Designing a minibinder against a DUF551 domain-containing protein

The site on this DUF551 domain-containing protein from Eubacteriales is mostly helical, and its greasy side chains lie among tyrosines, small polar groups and charges. A binder has to cover the hydrocarbon without leaving polar atoms buried and unpaired. The candidate is a 63-residue minibinder made of two helices joined by a loop.

Target sequence: MFGLVRKKALIRYMKEIKDENRASNIYAKYPPKDNKQEKLNCYSQGYEDGTDNFYNVMVDIIRKHMNDGWIPVEERLPEVPDDMEDEYCPEFNVTIKGASRATTLKYSPDGAWFDDSGQVYVVIAWRPLPDLYKKIQEENK

Starting binder: QEESEEELEKEIKKAIKQFKNVFNYQKEKIETLDPDDERAEEVIEQYEKSEDKFEEALKILLE

Here is the predicted structure of the unmutated complex.
Amino acid sequence: MFGLVRKKALIRYMKEIKDENRASNIYAKYPPKDNKQEKLNCYSQGYEDGTDNFYNVMVDIIRKHMNDGWIPVEERLPEVPDDMEDEYCPEFNVTIKGASRATTLKYSPDGAWFDDSGQVYVVIAWRPLPDLYKKIQEENK
Amino acid sequence: QEESEEELEKEIKKAIKQFKNVFNYQKEKIETLDPDDERAEEVIEQYEKSEDKFEEALKILLE
Repeated sequence: MFGLVRKKALIRYMKEIKDENRASNIYAKYPPKDNKQEKLNCYSQGYEDGTDNFYNVMVDIIRKHMNDGWIPVEERLPEVPDDMEDEYCPEFNVTIKGASRATTLKYSPDGAWFDDSGQVYVVIAWRPLPDLYKKIQEENK
Repeated sequence: QEESEEELEKEIKKAIKQFKNVFNYQKEKIETLDPDDERAEEVIEQYEKSEDKFEEALKILLE
């Protein structure tokens, strides 16, 4: 929650910088008088376009990390082989609707989120479980 | 997660480096194409100010 608000405000601030940069492009403001001014306008436009692209790339990077890797169920569901038995269904970190903390549930090929007792839950978001803890490798080739 | 924040920082720093090369190319062309253009220094100064603001904003994100 706290980091999400900060990230959204930052995205808005970067958009304002991009828009301010476009508004200040004095070379593109007037028709070029000669070939030299035409080239100056093109390079200035190229910088402005680069600023737009940089903004878009940064927004994409930030949004990938903005929600800690959570995938809303309306966006995408896990892929599970059709013939997977309940005992062997893959487990995921999930947010159950209305819950105060994340937990782990299995996901069935039938589209159900369930626990070891077989109880089914309404899940709003999921993410892959992290890899098990590994010691930091001190020797690399 | 500290590992997730380290990956975010790496991606941002890599992107900043790549786009600085693009930005420097455009600024260099403006500066050298017509040094007598009285607006060239103003435009370049504005662009550098924008670049500094982007970097400052992203540093705050990574704190």

All structures here are modelled, and every effect on binding is a computed judgement of the interface, not a measurement. Edits are always to the binder. Each variant is compared with the parent sequence, meaning the best design up to that point.

1. Is R39Q expected to raise or lower affinity? Result: It is expected to lower it. Binder R39, early in the second helix, lies against target I26 and Y27. Glutamine is shorter and uncharged, and the variant cannot be placed on the target with confidence. Arginine's reach or charge probably matters here, and the parent keeps it.

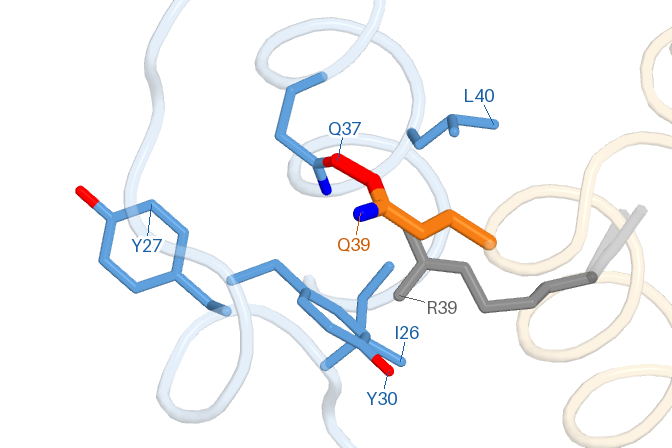
R39Q near target I26, Y27, Y30, Q37 and L40, with the old side chain gray, the new one orange and target residues blue. The close-ups each come from a single predicted structure, whose polar contacts are dashed; the discussion ignores those that don't recur across predictions.

2. Does E11I/L33M/Q46D make the association less stable? Result: Yes, it is predicted to be less stable, and the edits are dropped. In the parent, binder E11 touches target I61, L33 nestles among target K36, K39, L40 and Y43, and Q46 meets target S24. The variant has no reliable binding geometry, so the loss cannot be traced to a particular edit.

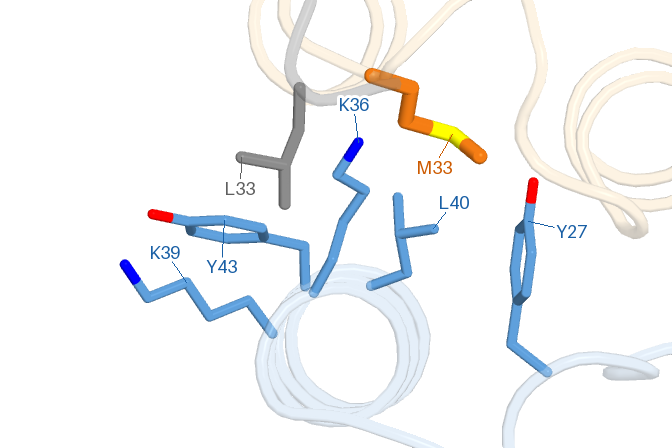
L33M, with the variant laid onto the earlier design's pose, near target K36, K39, L40 and Y43.

3. Does A15Y/E51K weaken or strengthen the binder's grip? Result: It weakens the predicted grip, and the parent stands. Binder A15 only grazes target F54, V57, M58 and I61, while E51 hydrogen-bonds to target Y47. Tyrosine may crowd the first site, and lysine cannot accept a hydrogen bond as glutamate does, but the variant's placement is too uncertain to check either idea.

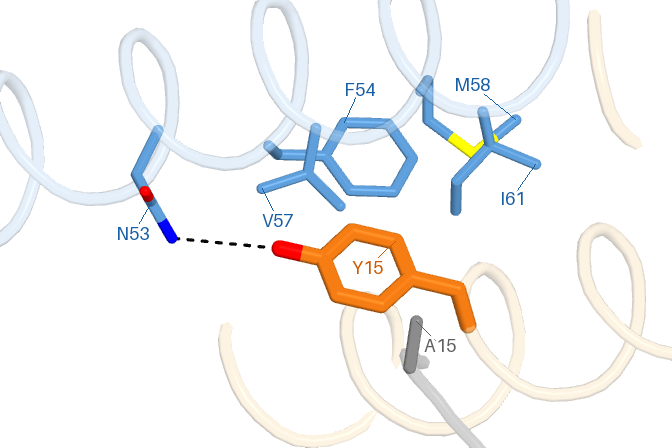
A15Y beside target N53, F54, V57, M58 and I61.

4. Would Q26R/Y47F hurt binding? Result: Yes, predicted binding suffers, and neither edit is kept. Binder Q26 rests on target G46 and Y47, and binder Y47 hydrogen-bonds to target S44. Phenylalanine lacks the hydroxyl, while arginine adds length and charge. Either could be responsible, since no dependable model of the complex emerges.

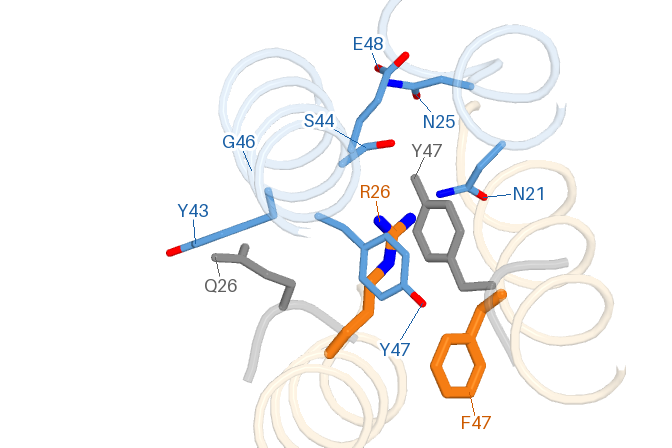
Q26R/Y47F, laid onto the earlier design's pose, near target N21, Y43, S44, G46, Y47 and E48.

5. How does D37I/F54H/E63D compare with the parent sequence? Result: It is predicted to bind worse and is set aside. Binder D37, in the loop, hydrogen-bonds to target Y27, which an isoleucine side chain cannot do. Binder F54 sits among target M14, I17, T51 and F54, a largely nonpolar setting that may suit histidine less well. The terminal E63 hardly reaches the target. The variant's position is unresolved, so these explanations remain guesses.

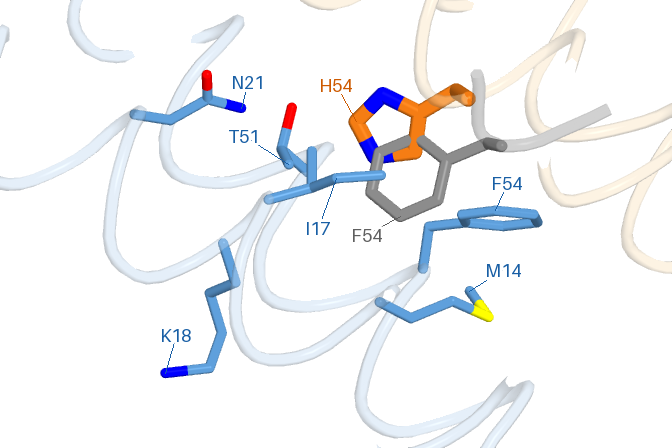
F54H among target M14, I17, K18, N21, T51 and F54.

6. After F19K, does the binder hold the target more or less tightly? Result: Much more tightly, by prediction. Binder F19, in the first helix, lay against target N53, F54 and V57. Lysine still touches target F54 and adds a hydrogen bond to target Y47. Its methylene chain apparently supplies enough nonpolar surface while its amine reaches a polar partner. Binder E42 also gains a hydrogen bond to target Y27. This variant becomes the parent.

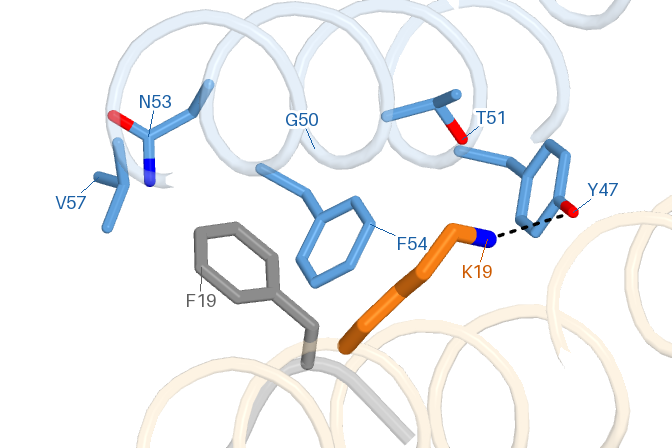
F19K beside target Y47, G50, T51, N53, F54 and V57.

7. Is I16V/R39W/F54S expected to enhance or reduce affinity? Result: A large reduction is expected, and the parent is unchanged. Binder I16 and F54 both touch target F54, and both edits remove hydrocarbon there. Tryptophan also cannot form the salt bridge that binder R39 now makes with target D34. With no trustworthy docked structure, the damage cannot be apportioned.

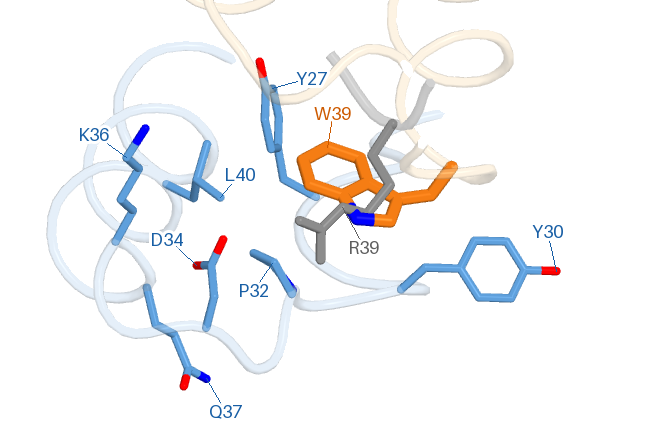
R39W near target Y27, Y30, P32, D34, K36, Q37 and L40.

8. Does V43F/S50T destabilize the complex? Result: No, the complex is predicted to be more stable. Binder V43 touched target Y27 and L40, and phenylalanine extends that contact to target I26 and S44. Binder S50 hydrogen-bonded to target Y47, whereas threonine bonds to target N21 and rests against both. Each edit plausibly fills spare room along the second helix, though neither is tested alone. Both are carried forward.

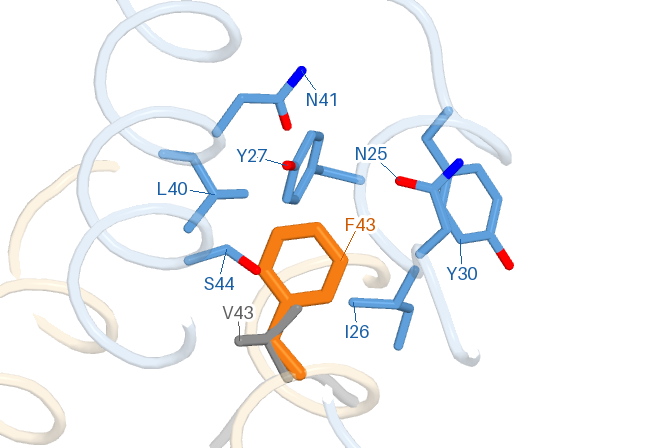
V43F among target N25, I26, Y27, Y30, L40, N41 and S44.

9. Does K19Y loosen or tighten the grip? Result: It loosens the predicted grip greatly, so lysine stays. In this parent, binder K19 hydrogen-bonds to target Y47 and T51. Tyrosine keeps the bond to Y47 and the contact with target T51 and F54, but loses the bond to T51. Binder E5 also loses its salt bridge with target K7. Since phenylalanine likewise trails lysine, the position seems to prefer a slender, flexible, amine-tipped chain to a ring.

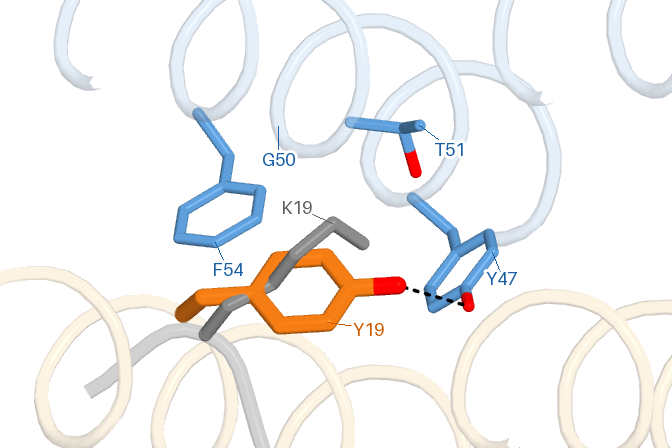
K19Y beside target Y47, G50, T51 and F54.

10. Is L8M harmful to binding? Result: No, it is predicted to be essentially neutral and is not adopted. Binder L8, near the start of the first helix, touches target K7, I61, I62 and H65. Methionine trades I61 for target F2 and keeps the rest, which suggests that this patch accepts either similarly sized nonpolar chain.

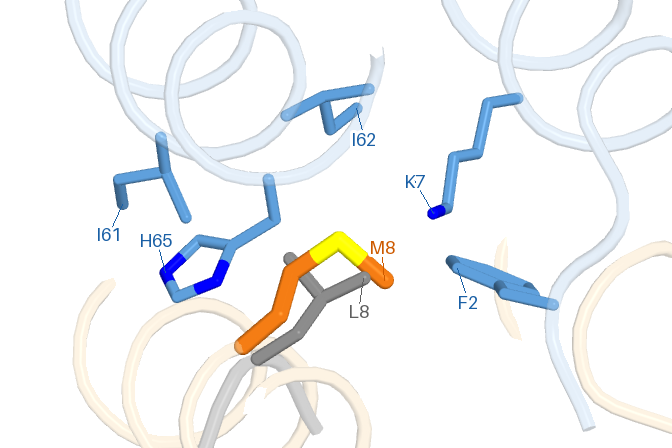
L8M among target F2, K7, I61, I62 and H65.

11. How does S4D measure up to the parent sequence? Result: It is predicted to bind comparably, and serine stays. Binder S4 hydrogen-bonds to target H65 through both backbone and side chain. Aspartate preserves that arrangement and leans on the histidine as well, so either small polar residue appears to serve.

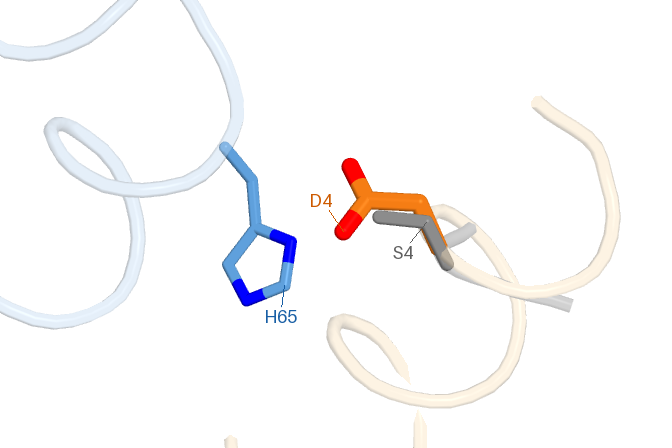
S4D next to target H65.

12. After Q26W/E51R, is binding tighter or weaker? Result: It is predicted to be far weaker, and both edits are discarded. Binder Q26 and E51 each touch target Y47, E51 with a hydrogen bond. A bulky indole and a reversed charge may disturb the fit around that tyrosine, but the variant finds no convincing position. Both variants with a cation at binder position 51 lose ground, although each carries another edit.

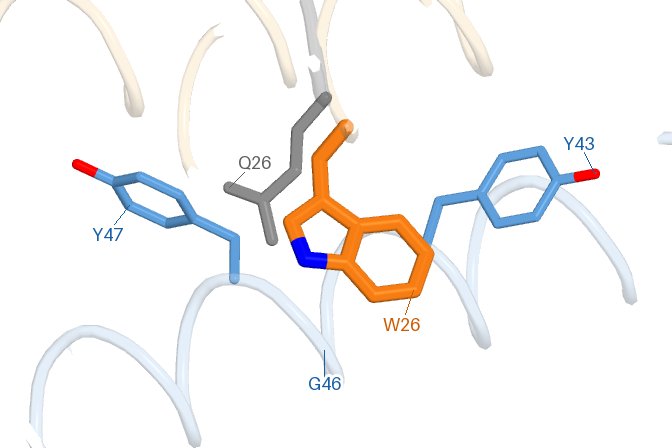
Q26W beside target Y43, G46 and Y47.

13. Is L8M/I30V/A57V expected to raise or lower affinity? Result: It is expected to raise it. Binder A57 scarcely reached the target, whereas valine settles against target L10, Y13 and M14. Binder V30 keeps isoleucine's contacts with target L40 and Y43, and M8 keeps leucine's except for target I61. Because L8M alone is neutral, the gain probably involves the other edits. A57V offers the clearest structural reason, but it is not isolated. All three edits enter the parent.

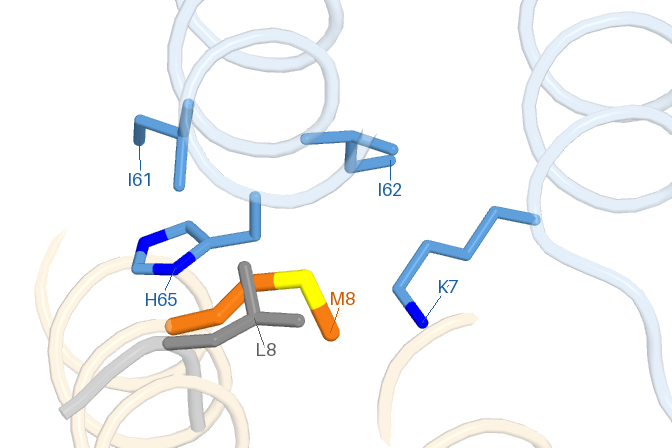
L8M among target K7, I61, I62 and H65.

14. Does E11V/E42Q make the association less stable? Result: Yes, predicted stability falls, and the parent stands. Binder E42 forms a salt bridge with target K29 and a hydrogen bond with target Y30. Neutral glutamine makes neither and only brushes target I26 and Y27. The shorter valine at binder position 11 nearly loses touch with target I61. The missing charge pair is a likely cost, though both edits give up contact.

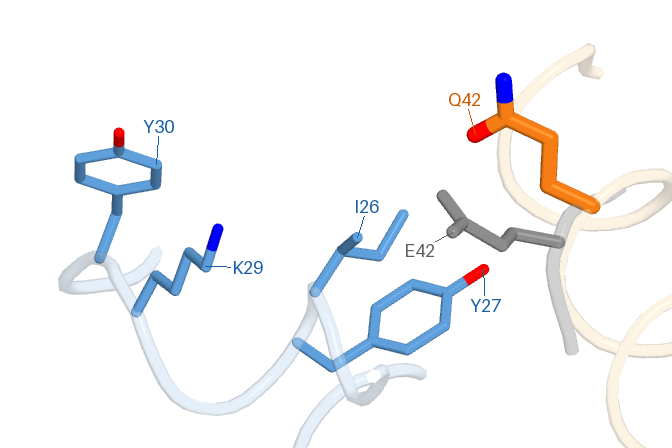
E42Q near target I26, Y27, K29 and Y30.

15. Does R39L/K53L weaken or strengthen the hold on the target? Result: It greatly weakens the predicted hold, and neither edit is kept. Binder R39 now hydrogen-bonds to the backbone of target Y30 and P31, and to target Q37 and N41. Leucine abandons this network and meets only target Y27. At binder position 53, leucine retains lysine's contact with target I17 but loses the salt bridge to target E20. Hydrocarbon seems a poor substitute for these polar pairings, though the two losses cannot be separated.

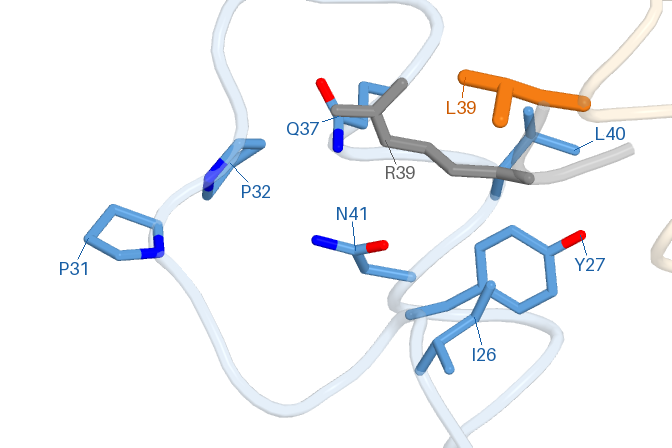
R39L near target I26, Y27, P31, P32, Q37, L40 and N41.

16. Would L33I/F54K hurt binding? Result: Yes, predicted binding suffers badly, and the edits are rejected. Isoleucine changes the branching of binder L33, beside target L40 and Y43. Lysine brings a charge to the site that binder F54 fills against target M14, I17 and F54, where burial would probably be costly. That fits the losses with histidine and serine, but all these variants carry other edits and none is reliably placed.

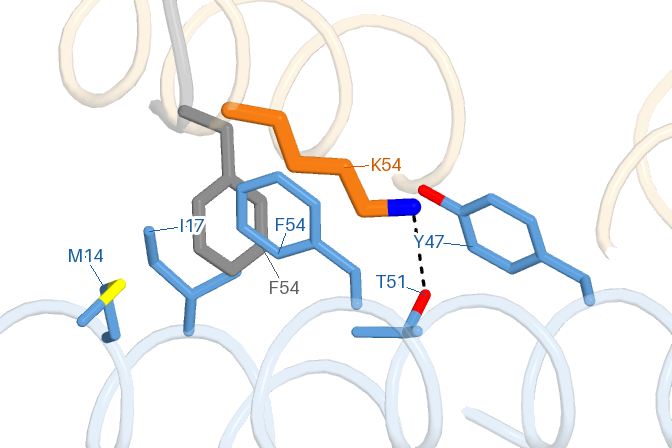
F54K among target M14, I17, Y47, T51 and F54.

17. How does Q26Y/E42K compare with the parent sequence? Result: It is predicted to bind worse and is not adopted. Tyrosine widens binder Q26's contact from target Y43 to include G46 and Y47. Lysine at binder position 42, however, loses glutamate's links to target K29 and Y30 and only skims target Y27. Its positive charge may be unwelcome near K29, and the ring's added contact does not yield a net gain.

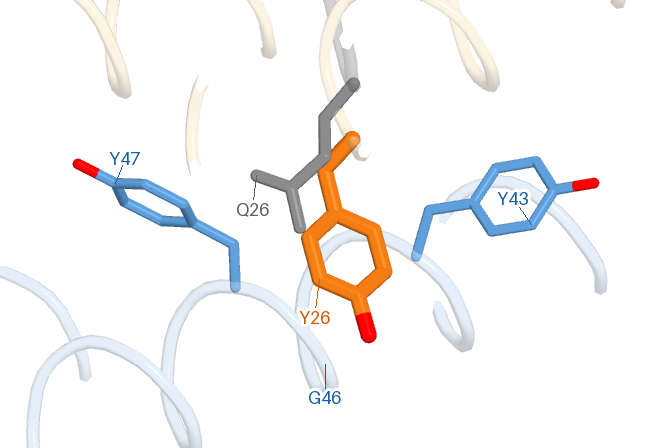
Q26Y beside target Y43, G46 and Y47.

The best design is variant 13, which carries L8M/F19K/I30V/V43F/S50T/A57V. It is predicted to bind far better than the starting binder, and its interface is modelled with confidence.

Final binder: QEESEEEMEKEIKKAIKQKKNVFNYQKEKVETLDPDDERAEEFIEQYEKTEDKFEEVLKILLE

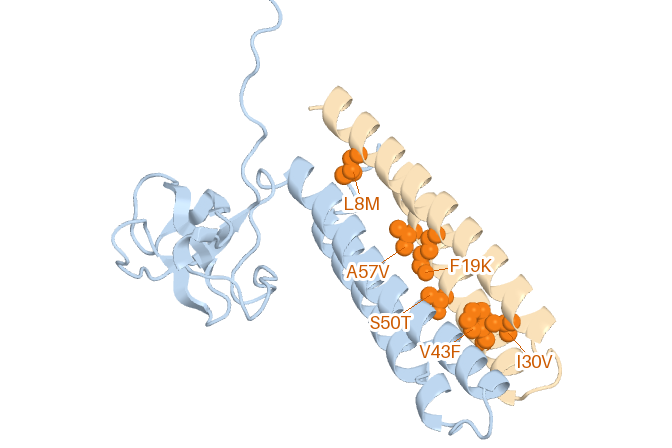
The whole final complex, with the target pale blue, the binder pale orange and side chains that differ from the start shown as orange spheres.

The predictions favor a binder that combines nonpolar coverage with well-placed polar groups. The clearest single preference is lysine at binder position 19, lying along target F54 and reaching target Y47 and T51. The favored nonpolar contacts come from binder F54 against target M14, I17 and F54, V57 against target L10 and Y13, and F43 against target Y43, S44 and Y47. Binder V30 and L33 cover target L40 and Y43.

On the polar side, the predictions favor binder R39 toward the target loop at Y30 and P31, E42 opposite target K29, and K53 opposite target E20. Binder Y47, T50 and E51 supply hydrogen bonds to target E48, N21 and Y47, respectively. There is some freedom at binder position 4 (serine or aspartate) and position 8 (leucine or methionine).

The predictions argue most directly against a ring at binder position 19 and against replacing R39. On evidence from combined edits only, they also disfavor polar residues at 54, cations at 51, larger side chains at 26, and removal of the charges at 42 and 53.